# A nanobody against a Phytophthora RxLR effector

The target is an RxLR effector, one of the proteins that Phytophthora plant pathogens secrete to manipulate their hosts. The site spans helices and adjoining loops in its C-terminal half.

Target sequence: MYKRENPNIPTKSVIDTLMTYYSNEALSQVIKNVKKTAVTKTKPTYYENALLDKWAASGKAPAYAVNMLGTSKADQKRLMSIYLEKIKSTASD

Starting nanobody: QVQLVESGGGLVQAGGSLRLSCAASGFTVSDYDNYWYRQAPGKEREWVAAIFAEGGRTRYADSVKGRFTISRDNAKNTVYLQMNSLKPEDTAVYYCNVVRKTEDGVYEGYWGQGTQVTVSA

Structure prediction before any mutation:
Amino acid sequence: MYKRENPNIPTKSVIDTLMTYYSNEALSQVIKNVKKTAVTKTKPTYYENALLDKWAASGKAPAYAVNMLGTSKADQKRLMSIYLEKIKSTASD
Amino acid sequence: QVQLVESGGGLVQAGGSLRLSCAASGFTVSDYDNYWYRQAPGKEREWVAAIFAEGGRTRYADSVKGRFTISRDNAKNTVYLQMNSLKPEDTAVYYCNVVRKTEDGVYEGYWGQGTQVTVSA
């Protein structure tokens, strides 16, 4: 099981590679499709968080993330809260 | 009446510095998380700096770390963005934004009108 070694390192390395080849729109659609099925949630959680971390660091607005990944009003509220917290959680000064 | 007014924009040479101000009226800036955003023509609006209500902690987007500094003067109810080592790619309209989570769990916020910053090569 590839996740038992170090879940943070393999997930982030994979997302960097995927972003080199695929648009944010394409990656977001894959994540949304997986969230809608509900049977494979562990993988979408890692990739979703990695993408949100990349977007937060690069300055994407909260509305961008919510619009790209949200599958429902409830999911959009969850994403807004998560994204604002990601911006807050590592204040540099 | 709630209002945010940005000022301090202008034309500056690459490598230069500029300080933007965001003066607030009708509310207290320290009750809100305060952001600076920018938007260049044809591009998505992006956040560049934040100063948070709790503790006055700050956060910067990667593109501006080490060059921009956000600060707050509570006595003047004003947020500042000090921009140093400016590059042509910093050219944009800069917007002040505030946001807080209400008791209902909904986010409320306000935007300023924007101030133009132009960095010449």
């Amino acid at each position: 099981m590839y996740k038992r070694e170090n879940p943070n390192i393999p997930t982030k390395s994979v997302i960097d590679t995927l972003m080199t080849y695929y648009s944010n729109e394409a990656l977001s659609q894959v994540i949304k499709n997986v969230k809608k099925t509900a049977v494979t949630k562990t993988k979408p959680t890692y990739y979703e968080n990695a993408l949100l971390d990349k977007w937060a660091a690069s300055g994407k607005a909260p509305a961008y993330a919510v619009n790209m990944l949200g599958t429902s009003k409830a999911d959009q509220k969850r994403l807004m809260s998560i994204y604002l917290e990601k911006i807050k959680s590592t204040a540099s000064d | 009446q709630v209002q945010l007014v940005e000022s301090g924009g202008g034309l500056v040479q690459a490598g230069g510095s500029l300080r933007l101000s965001c003066a607030a009226s009708g509310f207290t800036v320290s009750d809100y998380d305060n952001y600076w955003y920018r938007q260049a023509p044809g591009k998505e609006r992006e956040w560049v700096a934040a100063i948070f209500a709790e503790g006055g902690r700050t956060r910067y987007a990667d593109s501006v770390k080490g060059r921009f500094t956000i600060s707050r003067d509570n006595a003047k109810n004003t947020v500042y963005l000090q921009m140093n080592s400016l590059k042509p790619e910093d050219t944009a309209v800069y917007y002040c934004n505030v946001v807080r989570k209400t008791e209902d769990g909904v986010y409320e916020g306000y935007w300023g009108q924007g101030t133009q910053v132009t960095v010449s090569a």

Numbering runs sequentially along each chain, without an antibody scheme. All structures and binding changes here are a model's predictions, not observations. Each variant is built on, and compared with, the best design so far: the working design.

## CDR2 and its neighbors

What does R59W do? In the binder's CDR2, Arg59 hydrogen-bonds to the target's Thr90 and Ile87 backbone and rests against Ala91.

Prediction: The variant scores far below the starting design. No reliable pose emerges, perhaps because a bulky, rigid indole cannot fit where arginine could bend.

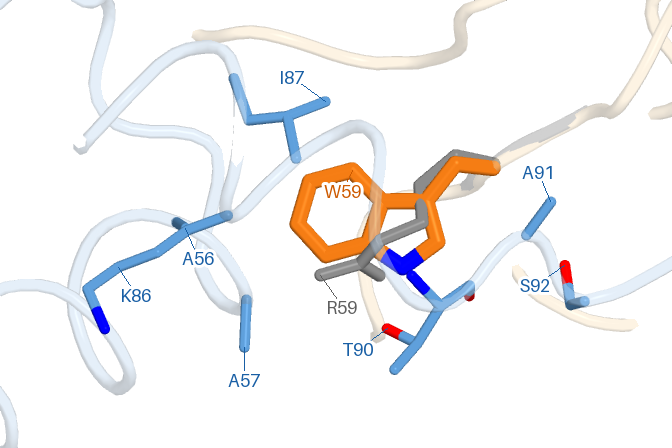
R59W laid onto the starting pose near target Ile87, Thr90 and Ala91, with the old side chain gray, the new orange and target residues blue. Throughout, dashed lines are the polar contacts of just the one model drawn; the discussion ignores those that don't recur across predictions.

What about Y35G/R59K? This replaces the same arginine along with CDR1's Tyr35, which lies against the target's Ile87.

Prediction: It ranks far worse, with no convincing placement. Losing the ring or shortening the basic side chain could each be responsible.

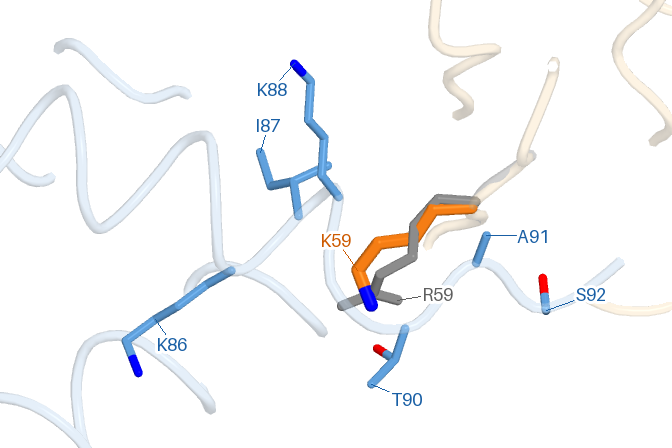
R59K laid onto the starting pose near target Ile87, Thr90 and Ala91.

How does F52W/K101N fare? CDR2's Phe52 packs against the target's Ile87 and Lys88, while CDR3's Lys101 grazes its Ser81.

Prediction: The pair is computed to be strongly unfavorable. The complex is too uncertain to interpret, and the two effects cannot be separated.

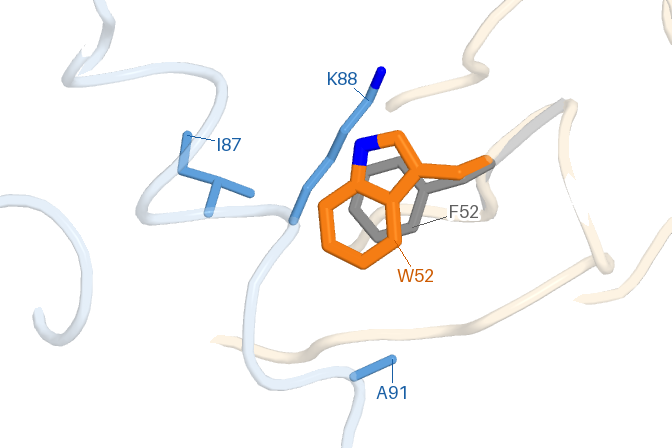
F52W laid onto the starting pose near target Ile87, Lys88 and Ala91.

## CDR3 and the flank of CDR2

Does G109Q matter? Gly109, in CDR3, has no lasting contact with the target.

Prediction: The variant is more likely to bind, by the model, and becomes the working design. Gln109 only brushes the target's Met80, while binder Arg57 gains a hydrogen bond to the target's Lys88 backbone. The benefit may be indirect, since replacing glycine can restrain a loop.

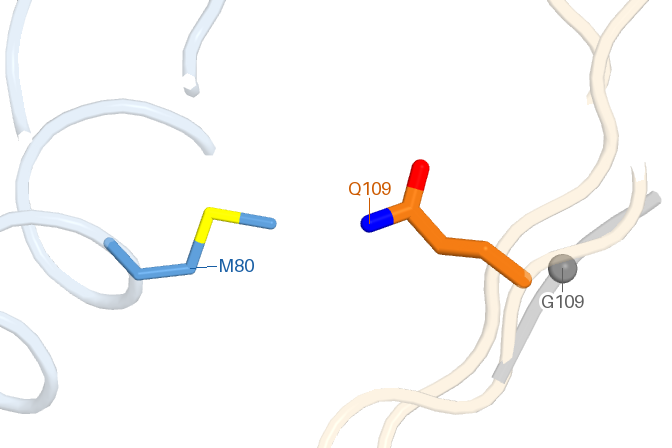
G109Q beside target Met80.

What happens with R57Y/K101T? CDR2's Arg57 makes that backbone bond, and binder Lys101 lightly touches the target's Ser81.

Prediction: It is far inferior by the score and cannot be placed confidently. Both changes remove a long, positive side chain, and either might account for the drop.

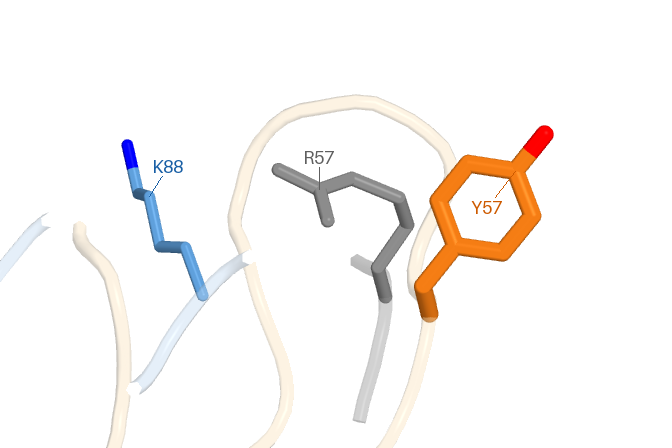
R57Y near target Lys88.

And V99I/V106D, both in CDR3? Val99 just reaches the target's Leu84, and Val106 has no stable partner.

Prediction: This ranks better, and both changes enter the working design. Ile99 packs against Leu84, Asp106 forms a salt bridge with the target's Lys77, and binder Asp104's backbone hydrogen-bonds to that lysine. Fuller hydrophobic packing and charge pairing are both plausible contributors.

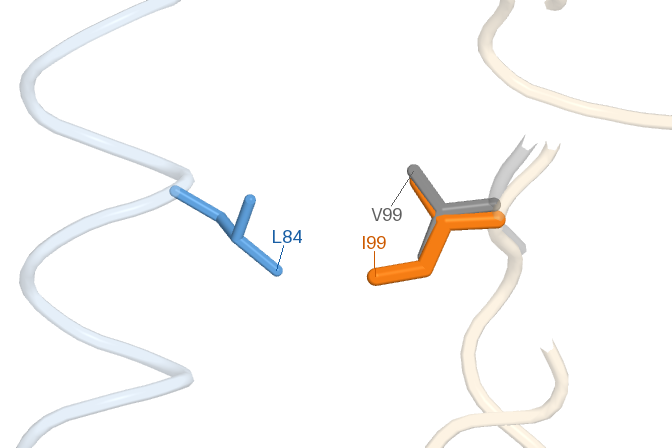
V99I beside target Leu84.

What does G105N bring? CDR3's Gly105 skims the target's Lys77.

Prediction: The score is about level, so the glycine stays. Asn105 makes the same marginal contact, apparently finding no use for its amide.

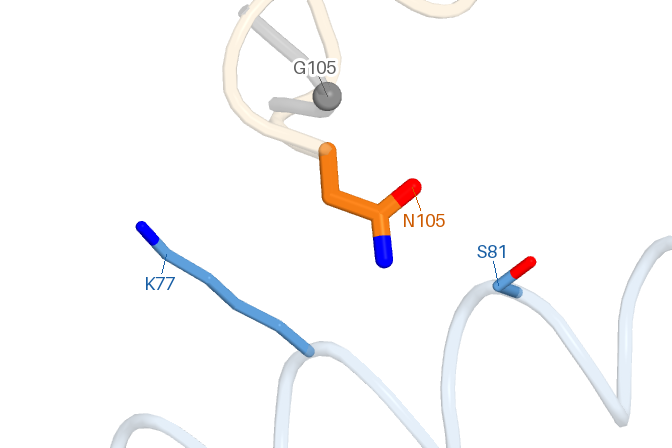
G105N near target Lys77 and Ser81.

How does G105A compare, putting a methyl on the same glycine beside the target's Lys77?

Prediction: It ranks about the same and is not kept. Ala105 still only skims Lys77. Binder Arg59 gains packing on the target's Ile87, while binder Asp104 loses its backbone bond. Position 105 appears tolerant.

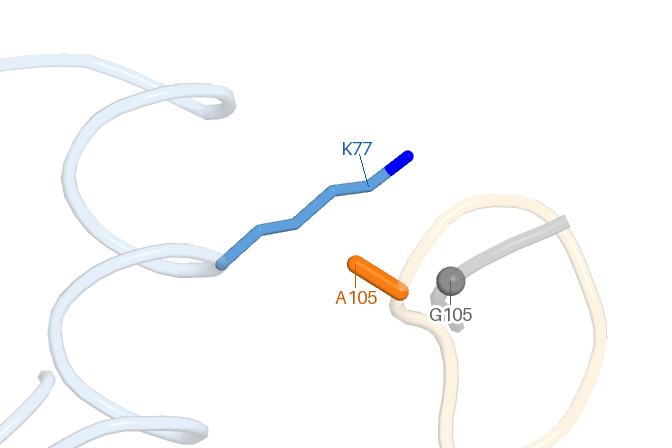
G105A near target Lys77.

What of A53V/Q109E? Neither CDR2's Ala53 nor CDR3's Gln109 steadily touches the target in the working design.

Prediction: The pair is computed to be roughly neutral and is set aside. Neither new side chain engages the target, which probably explains the indifference, although binder Asp104's bond to Lys77 disappears.

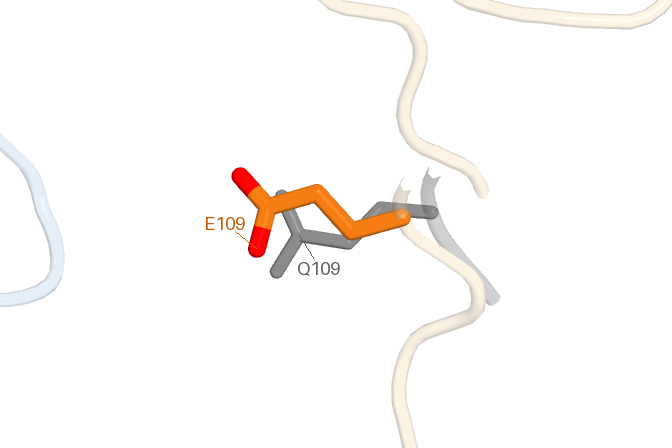
Q109E, with no target residue close enough to draw.

## The aromatic patch and its rim

What does Y35K do on its own? The binder's Tyr35 covers the target's Ile87.

Prediction: The variant is far less likely to bind, by the model, and no dependable pose remains. A charged, flexible chain is probably a poor substitute for a ring against this hydrophobic surface.

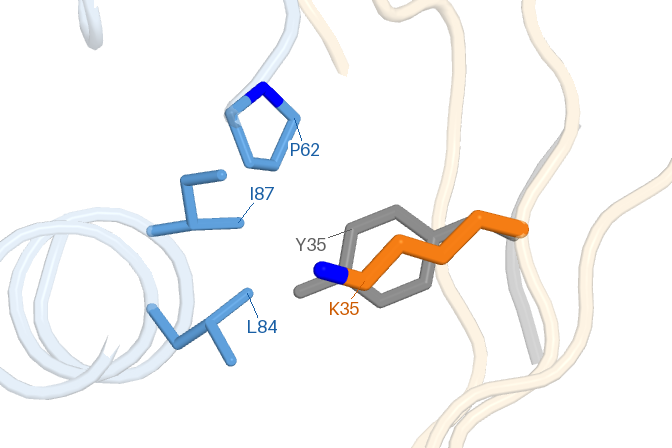
Y35K near target Pro62, Leu84 and Ile87.

How about Y35F/Y107L? Binder Tyr35 meets the target's Ile87, and CDR3's Tyr107 lies across its Met80 and Leu84.

Prediction: It scores far below the working design. Phe35 contacts both Leu84 and Ile87, but Leu107 retains only Met80. Elsewhere, binder Glu44 gains a salt bridge to the target's Lys60, while binder Asp62 loses its packing on the target's Ala57 and binder Asp104 its backbone bond. The missing hydroxyl at 35 or the missing ring at 107 could be the cause.

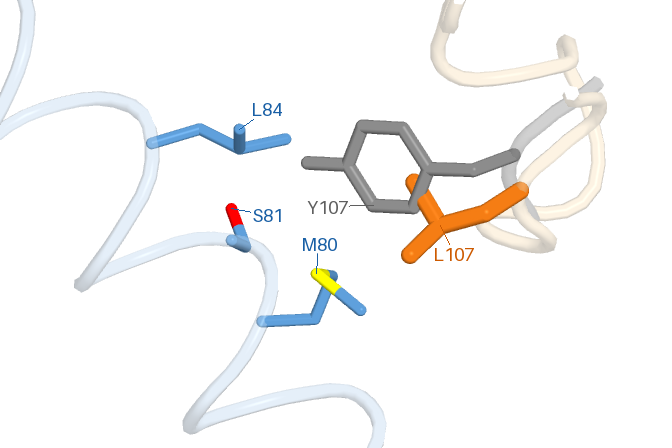
Y107L near target Met80, Ser81 and Leu84.

What follows from D33S/D104T? CDR1's Asp33 forms a salt bridge with the target's Lys88, and CDR3's Asp104 bonds to its Lys77 through the backbone.

Prediction: The ranking hardly moves, and the aspartates stay. Ser33 has no steady contact, Thr104 merely grazes Lys77, and binder Tyr60 picks up the target's Asp93. The lost interactions may be worth little because water competes for such polar groups.

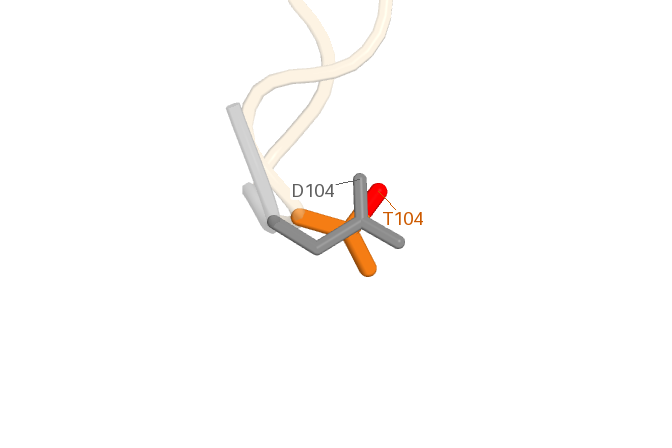
D104T, with no target residue close enough to draw.

What is the effect of F52K? The binder's Phe52 spans the target's Ile87 and Lys88.

Prediction: This change is computed to be strongly unfavorable. Lys52 touches Lys88 but loses Ile87, and binder Asp104's bond goes too. Giving up hydrophobic packing while bringing two positive charges together is the likely cost.

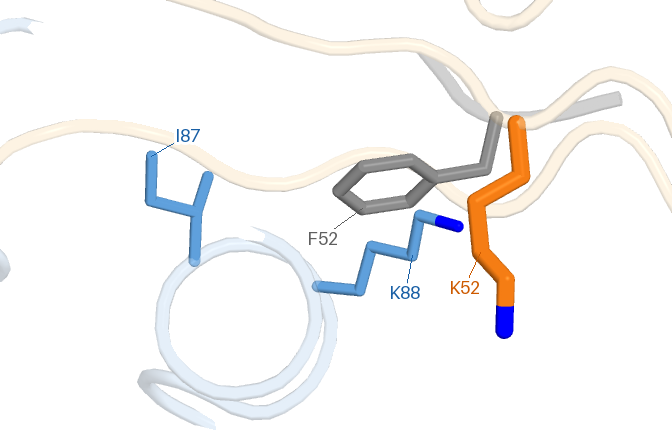
F52K beside target Ile87 and Lys88.

And F52W/D106E? Binder Phe52 sits on the target's Ile87 and Lys88, and binder Asp106 pairs with its Lys77.

Prediction: The variant is inferior by the score. Trp52 and Glu106 keep the same partners, so the contacts do not explain it. Both variants carrying Trp52 fall behind, hinting at a size limit, though neither isolates it.

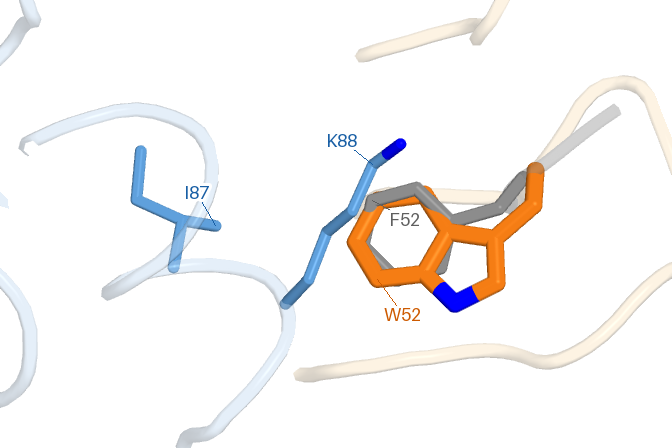
F52W beside target Ile87 and Lys88.

How does I99L/D106V turn out? Binder Ile99 presses on the target's Leu84, while binder Asp106 bridges to its Lys77.

Prediction: It scores about even with the working design, which stands. Leu99 retains Leu84, but the salt bridge and binder Asp104's bond both vanish. Packing at 99 may therefore matter more than the charge pair, though neither was changed alone.

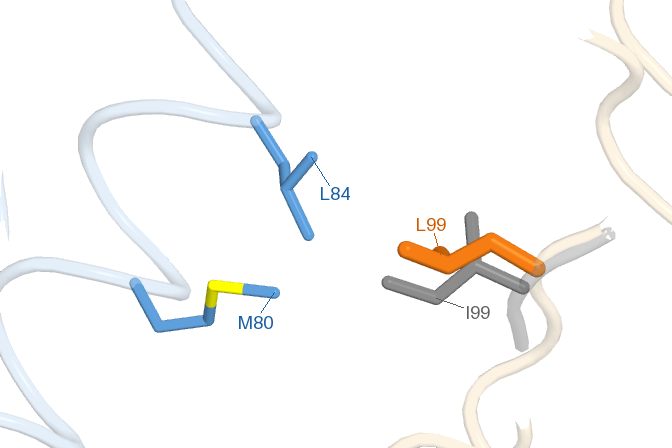
I99L near target Met80 and Leu84.

## CDR2 and the tip of CDR3

What does R59T do? In the working design, binder Arg59 hydrogen-bonds to the target's backbone at Lys88 and Thr90 and leans on Lys88.

Prediction: The variant scores above the working design and replaces it. Thr59 hydrogen-bonds to Thr90 and packs against the target's Ile87 and Ala91. Binder Phe52 and Arg57 now reach Ala91, and Arg57 also meets the target's Ser92. A short side chain that still hydrogen-bonds seems to let CDR2 settle closer.

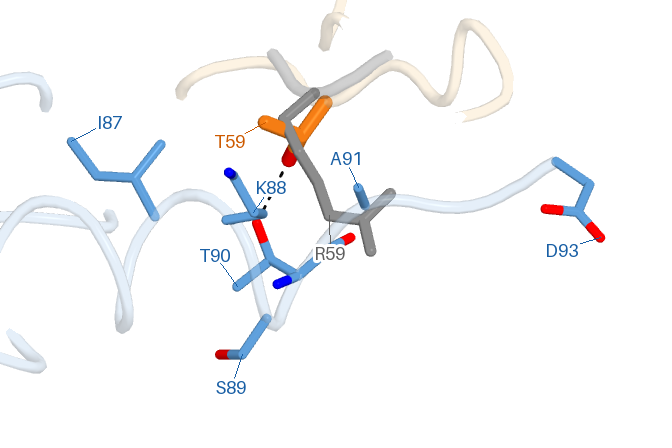
R59T among target Ile87, Lys88, Thr90 and Ala91.

What about T59M? Binder Thr59 sits against the target's Ile87 and Ala91, bonded to Thr90.

Prediction: It ranks far worse, without a trustworthy pose. Methionine is longer and lacks the hydroxyl, suggesting that hydrophobicity alone does not satisfy this spot.

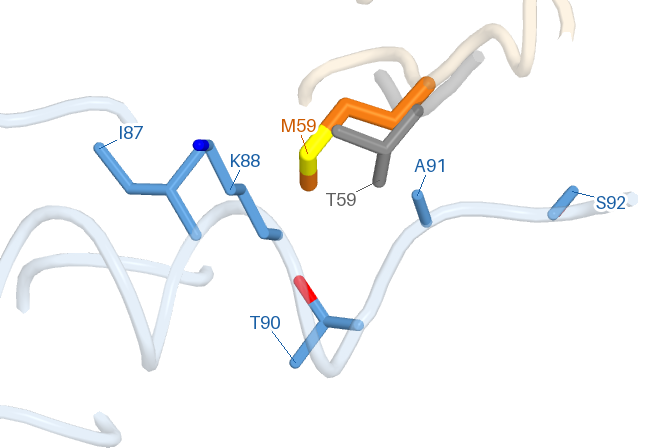
T59M near target Ile87, Thr90 and Ala91.

How does G105S/D106E compare? Binder Gly105 skims the target's Lys77, and binder Asp106 forms a salt bridge with it.

Prediction: The variant is about as likely to bind, by the model, and is not adopted. Ser105 stays marginal and Glu106 preserves the bridge. Either acid appears acceptable, which points toward Trp52 as the liability in F52W/D106E.

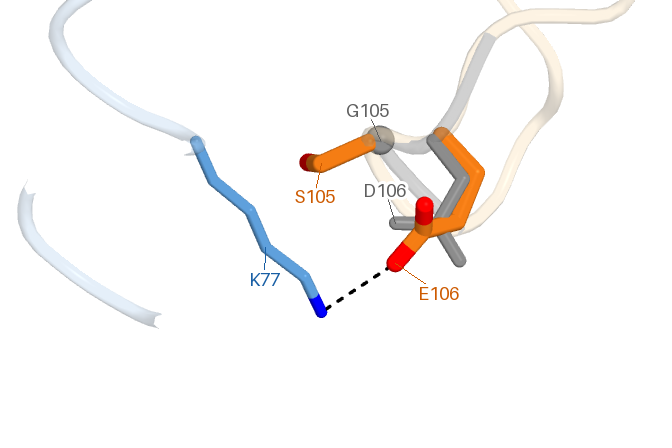
G105S/D106E beside target Lys77.

## What this target wants

The best design carries R59T/V99I/V106D/G109Q. It ranks far better than the start, with moderate confidence in its predicted interface.

Final nanobody: QVQLVESGGGLVQAGGSLRLSCAASGFTVSDYDNYWYRQAPGKEREWVAAIFAEGGRTTYADSVKGRFTISRDNAKNTVYLQMNSLKPEDTAVYYCNVIRKTEDGDYEQYWGQGTQVTVSA

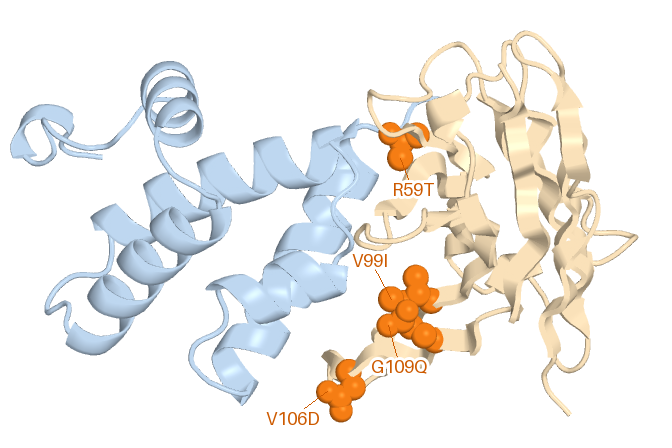
The final complex, target pale blue and binder pale orange, with side chains that differ from the start as orange spheres.

The predictions favor hydrophobic cover for the target's Met80, Leu84 and Ile87: binder Tyr35, Phe52 and Tyr107, with isoleucine or leucine at 99. At binder position 59 they favor compact threonine, which both packs and bonds to the target's Thr90. Framework residues Tyr37, Glu44, Glu46, Trp47 and Asp62 hold the target's Ala56 to Tyr64 stretch, although none was varied.

Glutamine at binder position 109 is favored over glycine, perhaps indirectly. Acids at 33 and 106 complement the target's lysines but appear dispensable, and 105 accepts several small residues.

The model argues against lysine at binder positions 35 or 52, tryptophan or methionine at 59, and probably tryptophan at 52. Binder Arg57, Lys101 and Tyr107 are safest retained, though the evidence for each comes only from paired changes.